# Refining a nanobody against endoribonuclease L-PSP

The target is endoribonuclease L-PSP from Chaetothyriales.

Target sequence: MSDSNGLTKVFTKNACPPAGPYSQAIKAAGQVWVAGQIPADEQGNLVTGSIAQKTEQCCKNLKAILEEAGSGIEKTVRIGVFLSDMQYFKEMNGEYEKWFTHKPARTCVAVKQLPLGVDVEIEAIAIQ

Starting nanobody, numbered sequentially along the chain: EVQLVESGGGLVRAGGSLRLSCAASLRIPRSWIQLLGWFRQDPGKEREFVAAIPARANIESYPDSVKGRFTISKDNARNAVYLQMNNLKPEDTAVYYCAVGFSLYVAAEDYNYWGQGTQVTVSS

All structures and binding effects here are computed predictions, so experiments might tell a different story.

## Candidate 1

Are N58F and L104Y worth making in the binder? Probably not; binding is predicted to fall sharply. N58 in CDR2 only grazes target Q43 and G44, while L104 in CDR3 rests against target A19 and P115 and shares a backbone hydrogen bond with L116. The variant cannot be placed reliably. Either aromatic ring might crowd the interface.

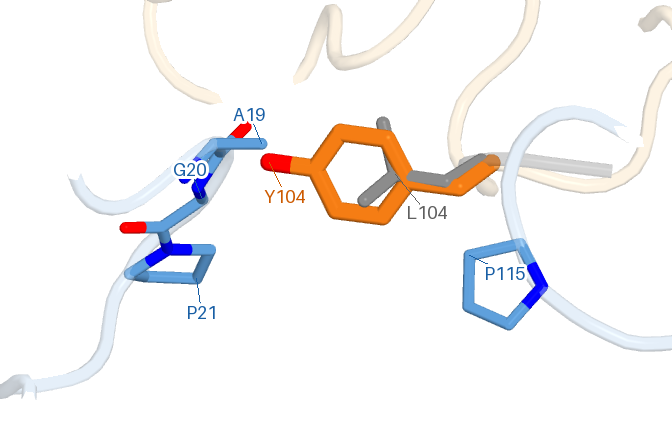
L104Y is overlaid on the parent's pose beside target A19, G20, P21 and P115, with the old side chain gray, the new one orange and target residues blue. In every panel, a dashed line is a polar contact in that particular model; the text goes by what most predictions agree on, which may be fewer bonds.

## Candidate 2

How does I59Y stack up against the parent sequence? Far behind it in predicted binding. I59 in CDR2 nestles against target C16, G44, L46 and L116. With tyrosine, no dependable binding arrangement emerges, suggesting that this largely nonpolar patch cannot accommodate a long, hydroxyl-tipped side chain.

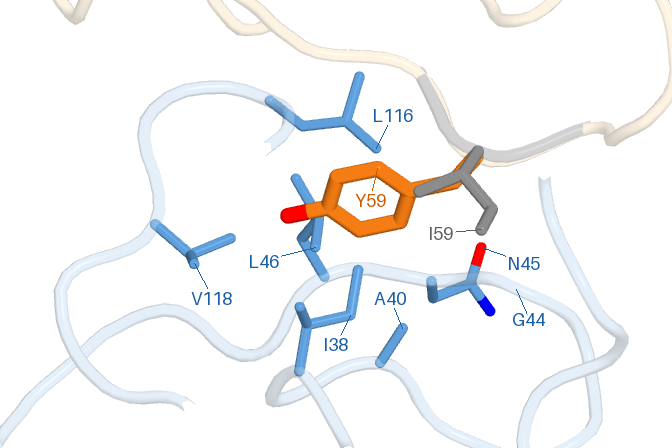
I59Y is overlaid on the parent's pose among target I38, A40, G44, N45, L46, L116 and V118.

## Candidate 3

Is binding preserved with L104Y and Y105R? No, it is predicted to be greatly reduced. These CDR3 neighbors normally cover target Q113 through L116, but the variant's placement is uncertain. Extra bulk at 104 or trading a ring for a charge at 105 could be responsible.

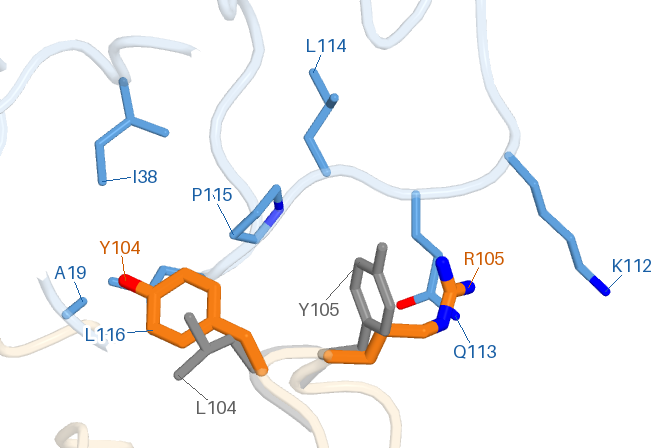
L104Y and Y105R are overlaid on the parent's pose near target A19, I38 and K112 through L116.

## Candidate 4

Is the R56A variant a stronger binder? Yes, it is predicted to be stronger. R56 in CDR2 skims target P18, G20 and P21, and alanine skims P18, A19 and G20. These faint contacts do not explain the gain, though a long, charged side chain may suit this uncharged loop poorly. R56A joins the parent sequence.

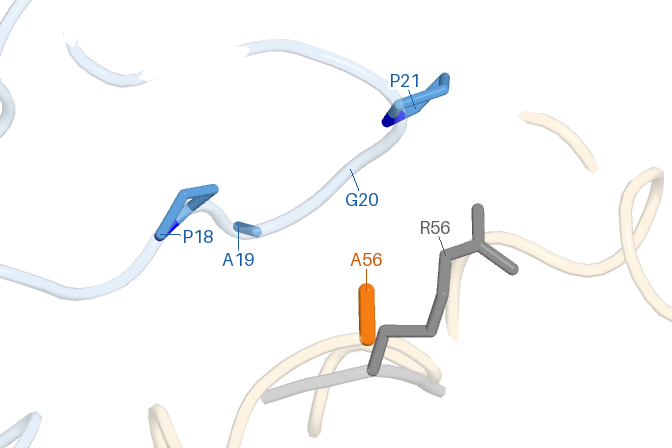
R56A is shown beside target P18, A19, G20 and P21.

## Candidate 5

Is it worth introducing I59H and D110Y? Probably not; a large loss of binding is expected. Histidine brings polarity to the nonpolar patch around binder I59, and tyrosine replaces a CDR3 aspartate that hydrogen-bonds to target Q113. No trustworthy complex emerges, and the two effects cannot be separated.

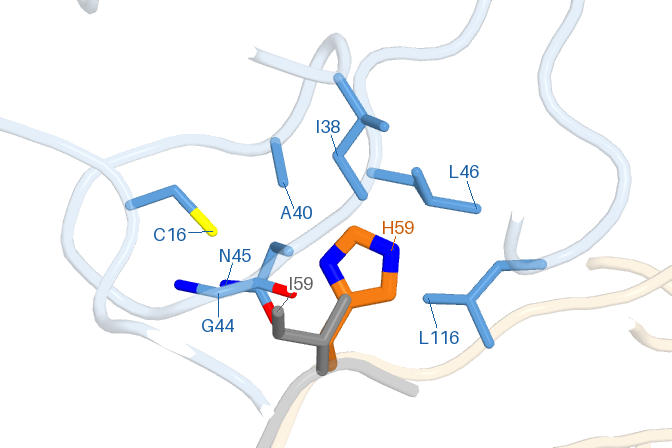
I59H is shown among target C16, I38, A40, G44, N45, L46 and L116.

## Candidate 6

How does P54S with L104I compare with the parent sequence? It falls behind in predicted binding. P54 in CDR2 sits against target A19 and L116, which serine hardly reaches. Isoleucine at 104 keeps leucine's contact with target P115 and its backbone bond to L116. That points toward lost packing at 54, although neither substitution is tested alone.

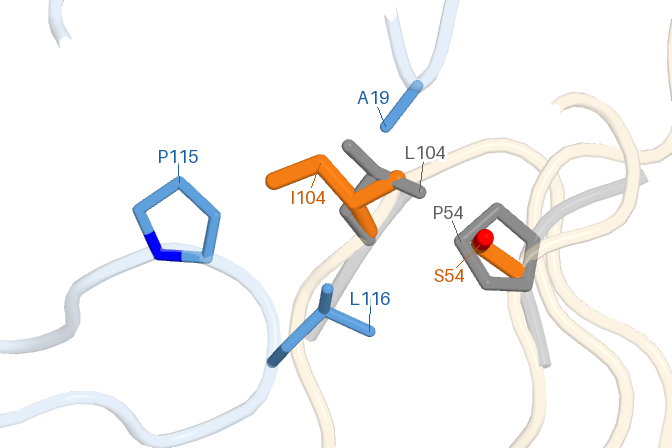
P54S and L104I are shown with target A19, P115 and L116.

## Candidate 7

Does binding survive P54L? No, it is predicted to drop steeply. Proline's compact ring fits against target A19 and L116, whereas the leucine variant has no convincing placement. Hydrophobicity alone seems insufficient; proline's size or its restraint on the backbone may matter.

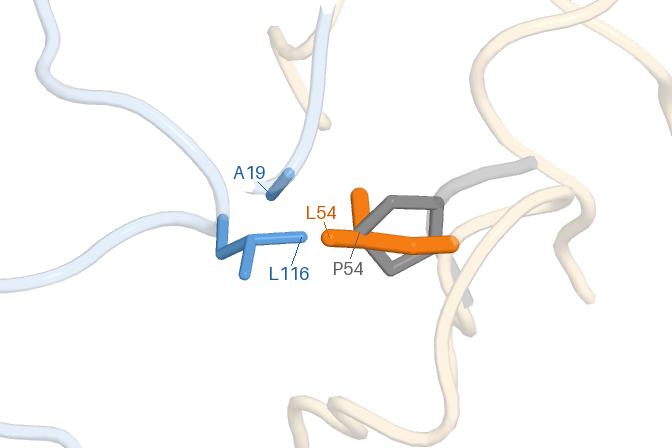
P54L is shown beside target A19 and L116.

## Candidate 8

Do S61G and L104S make a stronger binder? No, a much weaker one is predicted. Glycine removes the CDR2 hydroxyl that hydrogen-bonds to the backbone of target L116, while serine at 104 offers little nonpolar surface to target P115. Either loss could matter, and the new contacts are too uncertain to read.

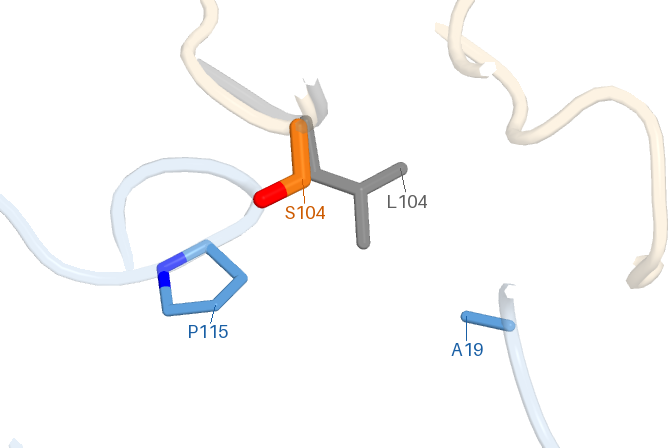
L104S is overlaid on the parent's pose near target A19 and P115.

## Candidate 9

Is D110V worth making? Not for binding; essentially no change is expected. Aspartate's hydrogen bond to target Q113 gives way to a glancing contact from valine, suggesting that this bond is dispensable. The parent sequence keeps D110.

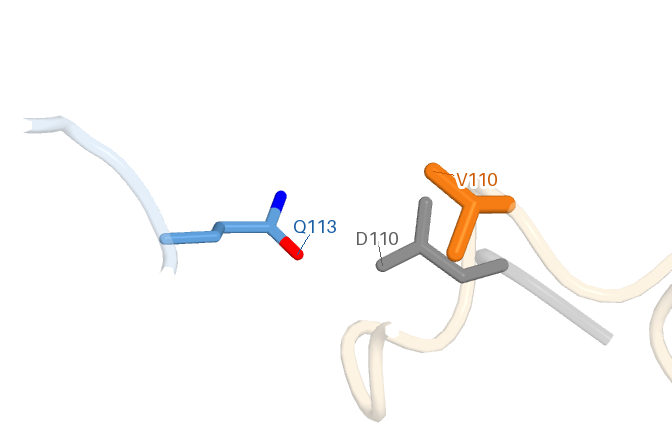
D110V is shown beside target Q113.

## Candidate 10

How does W32R with D110S stack up against the parent sequence? Ahead of it in predicted binding. Serine keeps the hydrogen bond to target Q113 without aspartate's charge, and position 32 in CDR1 makes no lasting target contact before or after. Elsewhere, binder Q34 gains packing against target P21, while binder A57 loosens from target A19. The loops may settle differently, but neither substitution can take sole credit. Both are carried forward.

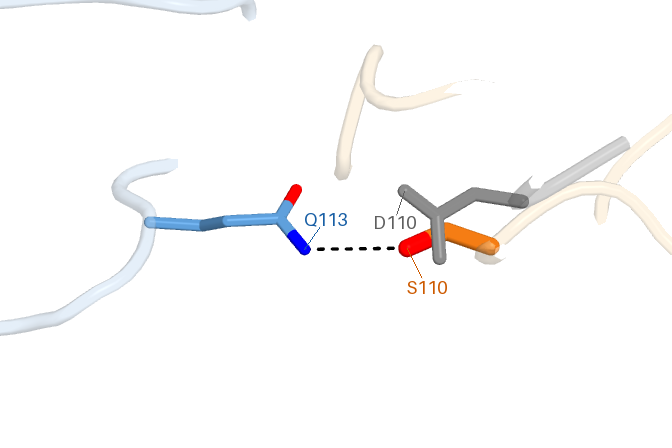
D110S is shown beside target Q113.

## Candidate 11

Is binding preserved with A57H and I59S? No, a severe reduction is predicted. In CDR2, A57 only brushes target P18 and A19, while I59 lies against target G44, L46 and L116. The variant has no reliable placement. Serine may leave that patch unfilled, or histidine may crowd the target loop.

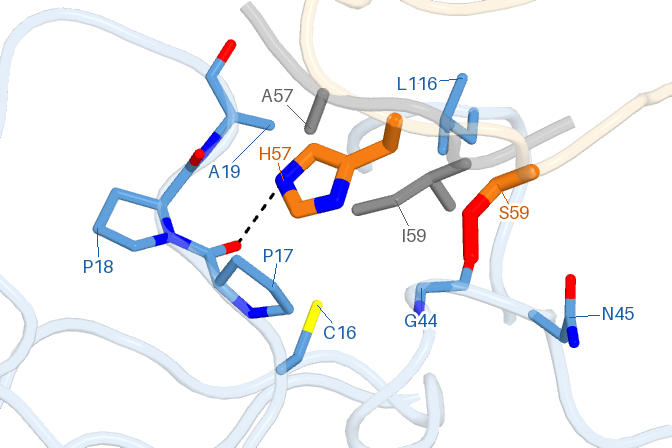
A57H and I59S are shown with target C16 through A19, G44, N45 and L116.

## Candidate 12

Is the variant with P54V and N58A a stronger binder? No, it is predicted to be far weaker. Valine still meets target A19 and L116, and alanine grazes target Q43 and G44 as asparagine does. The contacts leave the loss unexplained, though altered CDR2 flexibility is one possibility.

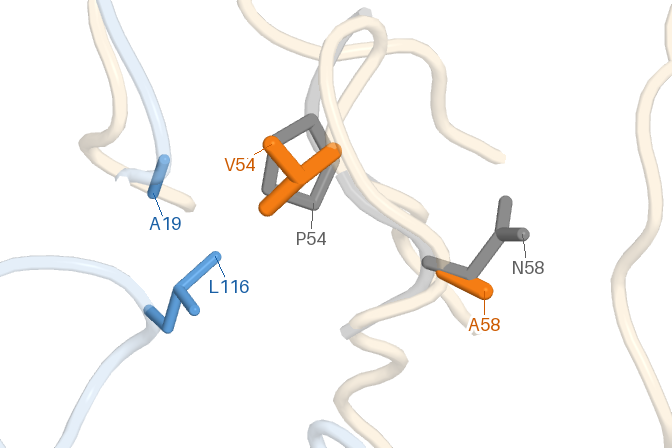
P54V and N58A are shown with target A19 and L116.

## Candidate 13

Are P54I and S110N worth adopting? Probably not; computed binding falls a long way. The parent's P54 contacts target A19 and L116, and its S110 hydrogen-bonds to target Q113; the variant's contacts are uncertain. Candidate 7 makes the missing proline the likelier cause, without clearing asparagine.

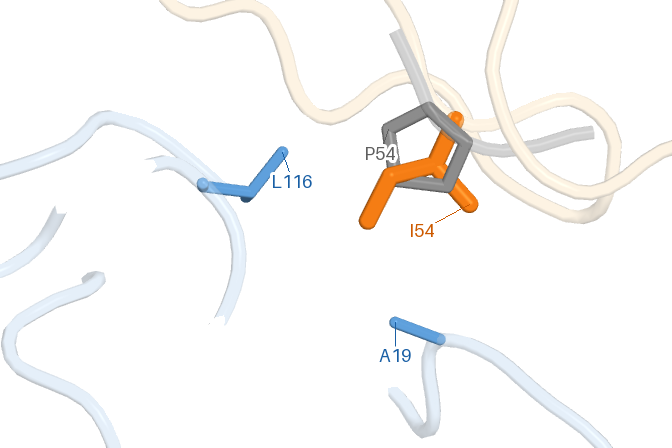
P54I is shown beside target A19 and L116.

## Candidate 14

Where does L35H stand relative to the parent sequence? Far behind in modelled binding. L35 in CDR1 scarcely reaches target L116, yet histidine leaves no well-defined complex. So light a contact explains little; leucine may instead support the nanobody's own loops.

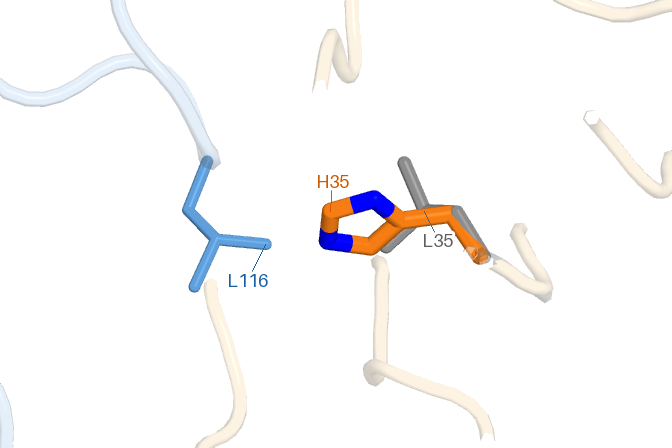
L35H is overlaid on the parent's pose near target L116.

## Candidate 15

Is binding maintained with Y105V? No, it is predicted to decline. Tyrosine spans target Q113, L114 and P115, whereas valine reaches only Q113. Binder S61 also loses packing against target L116. A broad ring apparently covers this stretch better than a short, branched side chain.

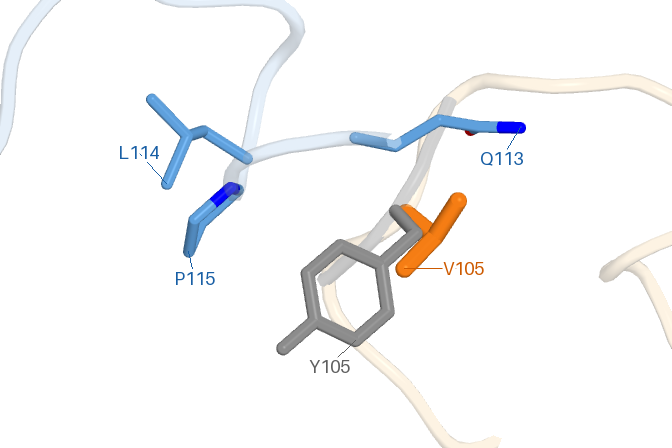
Y105V is shown with target Q113, L114 and P115.

## Candidate 16

Do V106I and Y111W make a stronger binder? Yes, stronger binding is predicted. In CDR3, V106 contacts target L116, and the longer isoleucine also reaches G117. Position 111 has no persistent target contact with either ring. Binder S61 loses packing against target L116 but keeps its hydrogen bond. Isoleucine's reach is a plausible reason for the gain, though tryptophan could help indirectly. Both substitutions are kept.

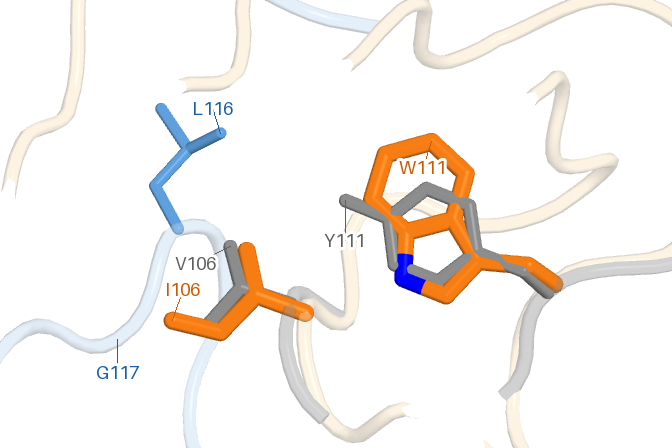
V106I and Y111W are shown with target L116 and G117.

## What this target wants from a binder

The best design carries W32R, R56A, V106I, D110S and Y111W. It is predicted to bind far better than the starting nanobody, with a confidently modelled interface.

Final sequence: EVQLVESGGGLVRAGGSLRLSCAASLRIPRSRIQLLGWFRQDPGKEREFVAAIPAAANIESYPDSVKGRFTISKDNARNAVYLQMNNLKPEDTAVYYCAVGFSLYIAAESWNYWGQGTQVTVSS

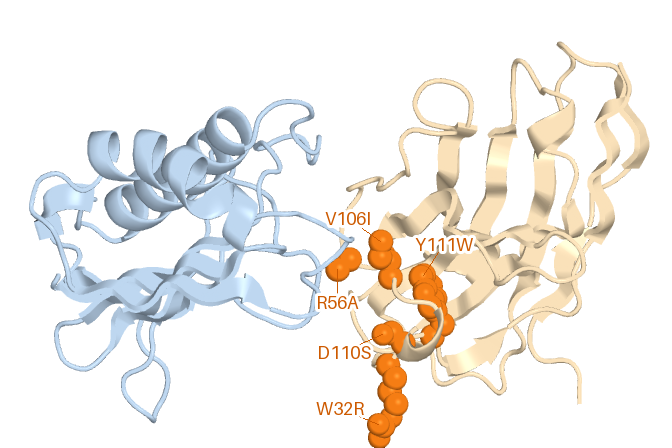
The final complex shows the target in pale blue and the binder in pale orange, with substituted side chains as orange spheres.

The predictions favor a binder that surrounds target L116 with closely fitting nonpolar side chains: proline at 54 and isoleucine at 59 and 106. Binder S61 and L104 hydrogen-bond to that residue's backbone, while L104 and the ring of Y105 cover target P115. Binder Q34 meets target P21, and binder S110 and the backbone of A107 hydrogen-bond to target Q113, although position 110 appears fairly tolerant.

They also favor small alanine over arginine at binder position 56, and argue against replacing P54, putting tyrosine at 59, shrinking Y105 to valine or introducing histidine at 35. Polar residues at 59 and tyrosine or serine at 104 look unfavorable too, though that evidence comes only from paired substitutions.